Interviewer: One glutamate stands out in this site, perched on a strand with antibody loops touching both its side chain and its backbone. It belongs to our target, the protein with UniProt accession O27280.

The target sequence is: MDSMNVPEVLEIKRIVEESESVKTFIFSWDFRREVRPGQFVMVWDFRDEKPMSVSLIDPVRSEIGISIRRVGEFTDRVHGLSEGDLLGIRGPYGRGFELMGRDILLVGGGIGMAPLAALADEATARGMRVDALVAARTADELLFLDRLEAAGVNISTCTDDGSCGFKGFAHERLLTLEENHDMAAVCGPEPMMFQVMRILDERDVPAQLSLERYMKCAVGICGQCCLDDTGFRVCAEGPVFWSQELSRVREFGRYRRDPAGRRVPW

The starting antibody Fv is: VH: QVQLVQSGAEVKKPGSSVKVSCKASGGTFRSYGISWVRQAPGQGLEWMGRIIPRFGRANYAQKFQGRVTITADKSTSTAYMELSSLRSEDTAVYYCARDDQYEGHFDPWGQGTAVTVSS VL: DIQMTQSPSSLSASVGDRVTITCRASQSISSHLSWYQQKPGKAPKLLIYAASSLQSGVPSRFSGSGSGTDFTLTITSLQPEDFATYYCQQSDDTPRTFGQGTKVEIK

How should we read what follows?

Designer: Every structure and every shift in binding is computed, with nothing measured. Binder residues carry HC or LC for the heavy or light chain, and unprefixed residues are the target's. Numbering is sequential along each chain. Each variant is compared with the incumbent, the best design so far.

Interviewer: What does LC S31Y do in CDR-L1?

Designer: It is predicted to weaken binding. The serine hydrogen-bonds to the V60 backbone, whereas the tyrosine lies against R61 and E63 and bonds to E63. Meanwhile HC E103 loses its salt bridge with R61, so accommodating the ring may cost more than it returns.

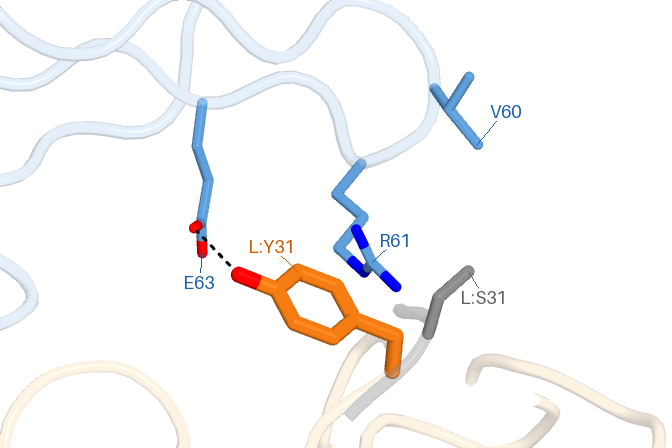
LC S31Y is shown near V60, R61 and E63, with the old side chain gray, the new one orange and target residues blue. In every panel, a dashed line is a polar contact in that particular model; only those that persist from model to model count as bonds in the text.

Interviewer: And HC H105N, in CDR-H3?

Designer: Computed binding goes up slightly, making this the incumbent. Neither side chain keeps a steady contact with the target, so the contacts don't explain the gain.

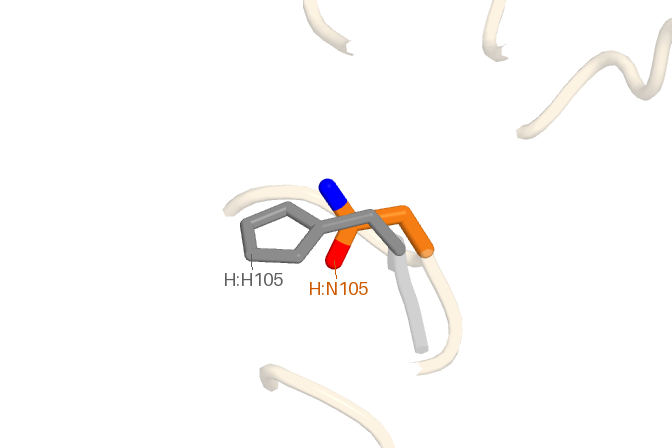
HC H105N is shown, with no target residue near enough to draw.

Interviewer: What about lysines in CDR-H1 and CDR-H2, HC S31K/R54K/R57K?

Designer: That variant is a far poorer predicted binder. HC K31 trades the serine's hydrogen bonds with D146 for bonds to the E18 and L142 backbone. HC K54 replaces arginine's backbone bonds with a D140 salt bridge, and HC K57 keeps the bridge to E17. HC Y32 also leaves D146, and HC Y102 loses its bond to R147. A looser hold on that helix may be responsible, but no single swap can be blamed.

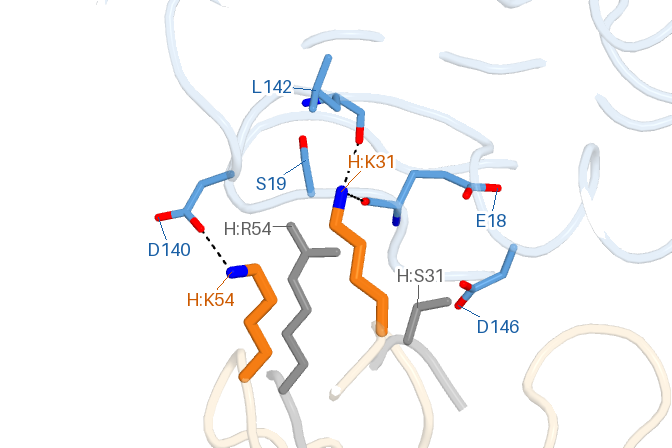
HC S31K/R54K is shown with E18, S19, D140, L142 and D146.

Interviewer: How does HC Y102F fare together with LC A50E?

Designer: The pair is computed to be strongly unfavorable, and the binder can't be placed reliably, so its new contacts are unknown. In the incumbent, HC Y102 of CDR-H3 nestles among V16, I26, L56 and R147 and hydrogen-bonds to E18 and R147. Phenylalanine lacks the hydroxyl for such bonds. That is a plausible cause, but so is the new charge in CDR-L2, where LC A50 only grazes R61.

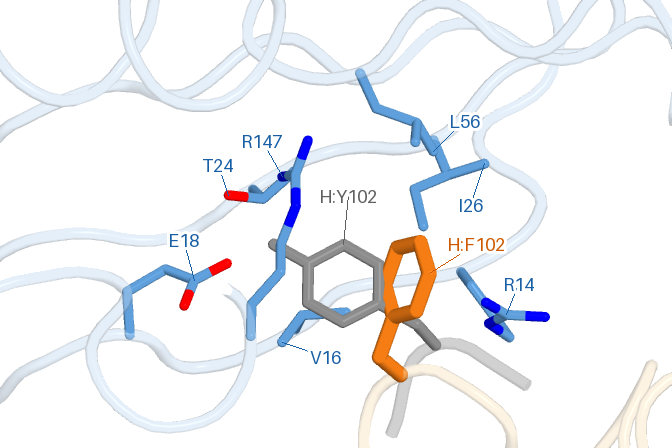
HC Y102F is shown among V16, E18, I26, L56 and R147.

Interviewer: What comes of HC R30G/N105H with LC H32Y?

Designer: It is a better predicted binder and becomes the incumbent. In CDR-L1, LC H32 rests on R61 and bonds to E63. The longer tyrosine lies against R14, R61 and E63 and hydrogen-bonds to both R14 and E63. Nearby, LC S31 gains bonds to R61, and LC D92 to R14. Glycine in CDR-H1 gives up salt bridges with D146 and E149, and the restored HC H105 has no lasting contact. The tyrosine is therefore the likeliest contributor, though it never appears as a lone swap.

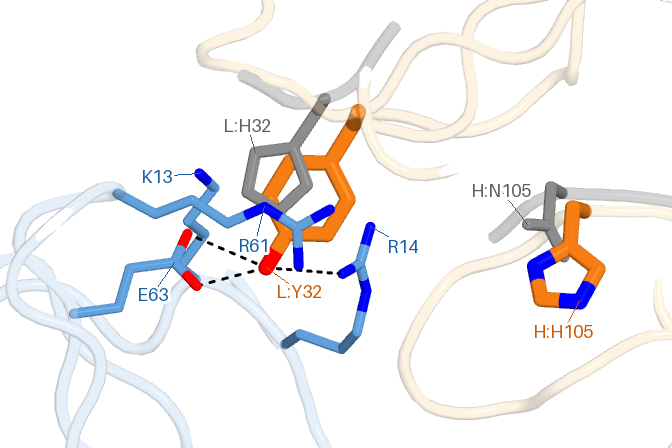
LC H32Y and HC N105H are shown with K13, R14, R61 and E63.

Interviewer: Suppose HC G30R comes with LC Y32W?

Designer: Computed binding goes down sharply. HC R30 recovers its bridges to D146 and E149. Tryptophan covers the same residues as tyrosine but makes none of its hydrogen bonds, and the neighboring bonds from LC S31 and LC D92 vanish too. This charged patch seems to need a well-placed hydroxyl as well as a ring.

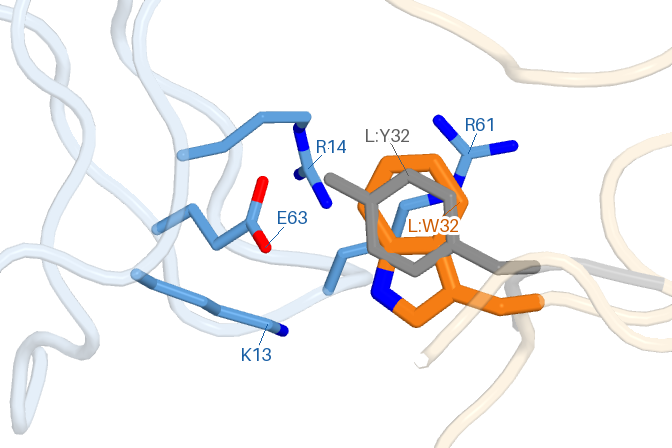
LC Y32W is shown beside K13, R14, R61 and E63.

Interviewer: And HC G30R with LC S31Y?

Designer: This is a poorer predicted binder. The arginine again bridges to D146 and E149, while LC Y31 exchanges serine's hydrogen bonds with R61 for packing against V60 and R61. Both variants with this tyrosine lose ground, suggesting that a small polar residue fits better.

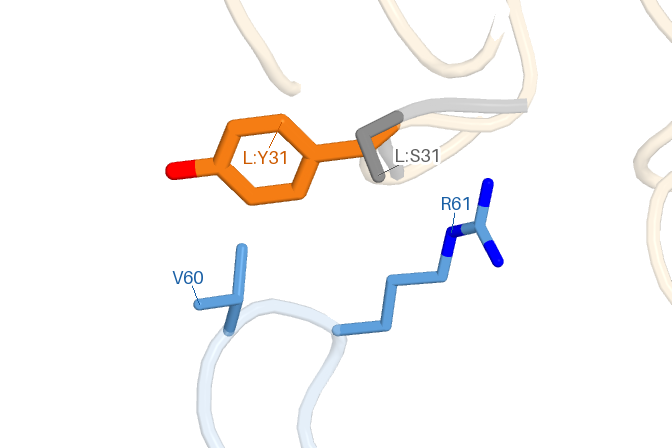
LC S31Y is shown next to V60 and R61.

Interviewer: What happens with HC G30R/D100H?

Designer: It is predicted to weaken binding greatly. HC D100, in CDR-H3, has no steady target contact, and histidine only brushes D146 and A150. Yet HC R30 now pairs with D140, HC S31 loses its bonds to D146, and HC Y102 comes off I26. The aspartate may help hold the loops in position.

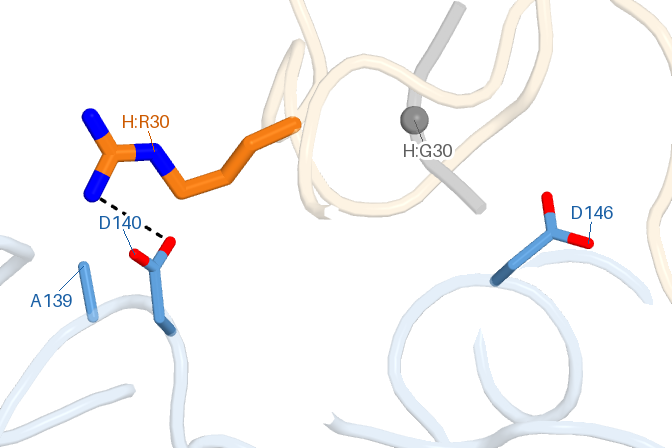
HC G30R is shown with A139, D140 and D146.

Interviewer: And with tyrosine there, HC G30R/D100Y?

Designer: That too is computed to be highly unfavorable. HC Y100 gains packing against A150, but HC R30 again turns to D140, and both HC S31 and HC Y32 lose contacts with D146. A ring in place of the aspartate appears to shift CDR-H1 on the target.

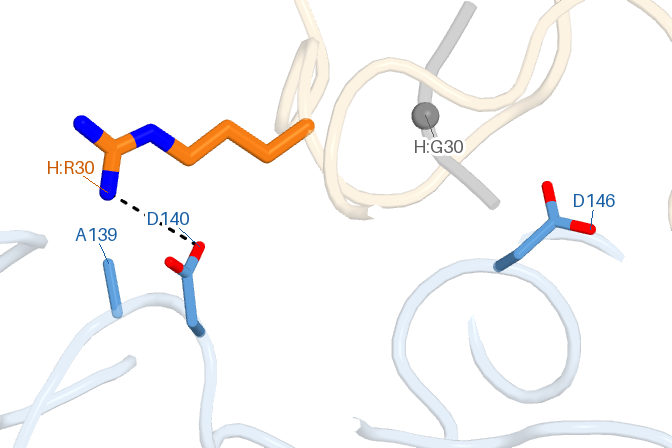
HC G30R is drawn alongside A139, D140 and D146.

Interviewer: Where does HC G30R/F55T/N59R land?

Designer: It is predicted to strengthen binding, and all three swaps enter the incumbent. HC R30 bridges to D146 and E149. In CDR-H2, HC F55 lies across E17, S19 and E20, a polar surface for a hydrophobic ring, whereas threonine both touches and hydrogen-bonds to E17, the glutamate you began with. HC R59 forms a salt bridge with E83, where asparagine has no stable partner. Each swap suits an acidic surface, but their shares can't be separated.

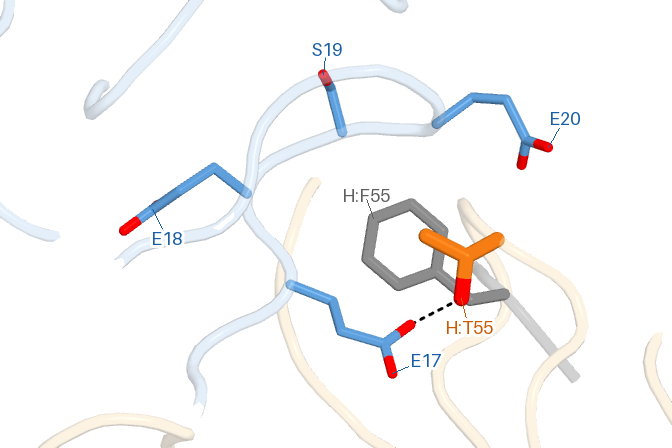
HC F55T is shown against E17, E18, S19 and E20.

Interviewer: What about HC T55F/R59N/D100V?

Designer: Computed binding goes down a long way. The two reversions remove the threonine's bond to E17 and the bridge to E83, and HC K74, in the framework, loses a bridge to D140. Valine, like the aspartate it replaces, makes no steady target contact, so any effect it has is probably indirect.

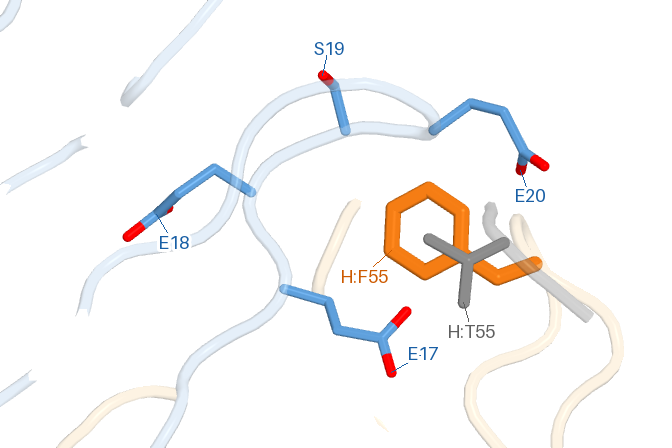
HC T55F is shown with E17, E18, S19 and E20.

Interviewer: How about a charge reversal in CDR-H2, HC R57D?

Designer: Predicted binding is about level, and the incumbent stays. Arginine bridges to E17 but sits near the positive K23. Aspartate escapes that repulsion only to face the negative E17, and HC T55 loses its hydrogen bond. New contacts may compensate, including a bridge from HC K74 to E20 and a backbone bond from HC Y32 to D146.

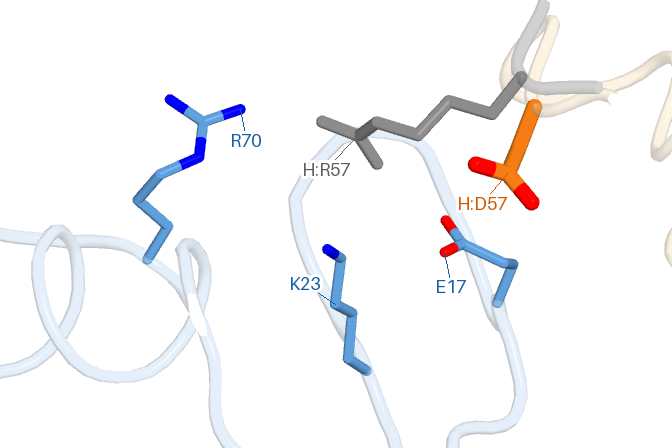
HC R57D is shown near E17, K23 and R70.

Interviewer: What does HC T55F/R59N/D100A give?

Designer: A much poorer predicted binder. The threonine's E17 bond and the E83 bridge go again, and HC R54 loses its bonds to the E18 and L142 backbone while gaining one to that of D140. Alanine has no steady target contact. Since it is small, bulk alone seems unlikely to explain the losses whenever HC D100 is replaced.

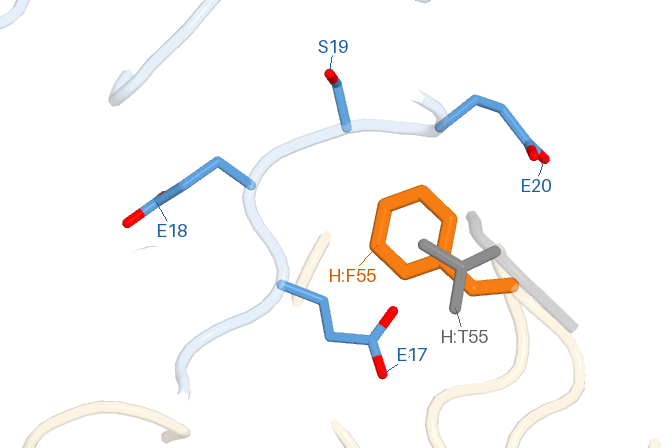
HC T55F is drawn beside E17, E18, S19 and E20.

Interviewer: And HC T55F/R59N/D99V?

Designer: It is computed to be slightly unfavorable. The reversions cost the same E17 and E83 interactions, and neither HC D99 nor its valine replacement steadily touches the target. With those reversions shared, the far larger losses on replacing HC D100 suggest that it matters much more than its CDR-H3 neighbor, for reasons direct contacts don't reveal.

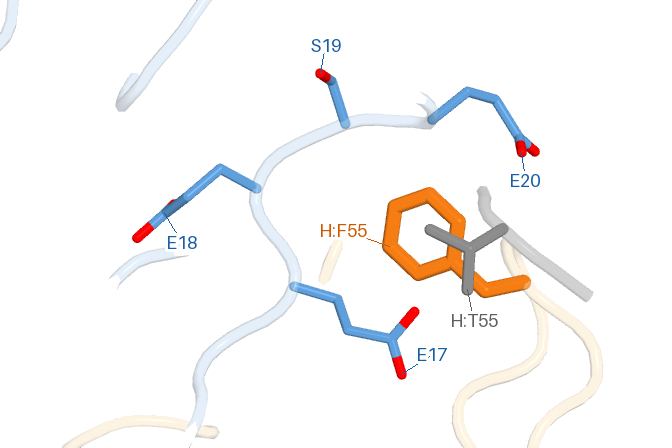
HC T55F appears with E17, E18, S19 and E20.

Interviewer: Which design comes out best overall?

Designer: The incumbent formed by HC G30R/F55T/N59R. Because HC R30 and HC H105 are both restored, it differs from the start only by HC F55T/N59R and LC H32Y. It is a far better predicted binder than the start, with a confidently modelled interface.

Its sequence is: VH: QVQLVQSGAEVKKPGSSVKVSCKASGGTFRSYGISWVRQAPGQGLEWMGRIIPRTGRARYAQKFQGRVTITADKSTSTAYMELSSLRSEDTAVYYCARDDQYEGHFDPWGQGTAVTVSS VL: DIQMTQSPSSLSASVGDRVTITCRASQSISSYLSWYQQKPGKAPKLLIYAASSLQSGVPSRFSGSGSGTDFTLTITSLQPEDFATYYCQQSDDTPRTFGQGTKVEIK

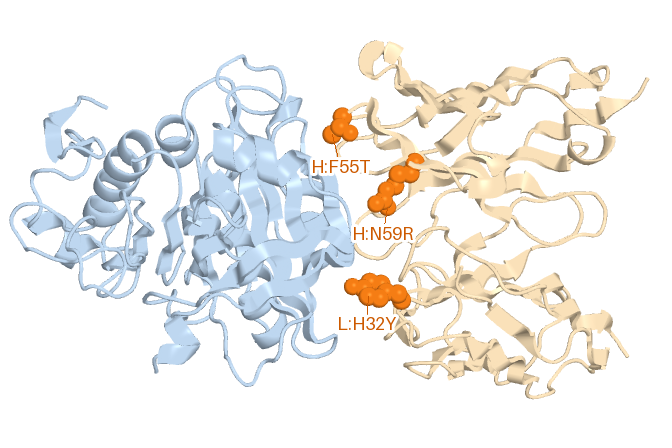
The whole final complex is shown with the target pale blue, the binder pale orange and side chains that differ from the start as orange spheres.

Interviewer: So what does this target want from a binder?

Designer: The predictions favor tyrosines that both pack and hydrogen-bond: HC Y102 among V16, E18, I26, L56 and R147, and LC Y32 against R14, R61 and E63. Around the acidic residues they favor hydrogen-bond donors and positive charge, with HC R30 and HC S31 at D146, HC T55 at E17 and HC R59 at E83, while HC R54 bonds to the target's backbone. They also favor keeping LC S31 small and polar and retaining HC D100, despite its lack of steady contact. The charge of HC R57 seems to matter little.

Most of this rests on combined swaps. With that caution, the predictions argue against tyrosine for LC S31, tryptophan for LC Y32, the three HC lysines together, HC Y102F paired with LC A50E, and changes that pull HC S31 away from D146.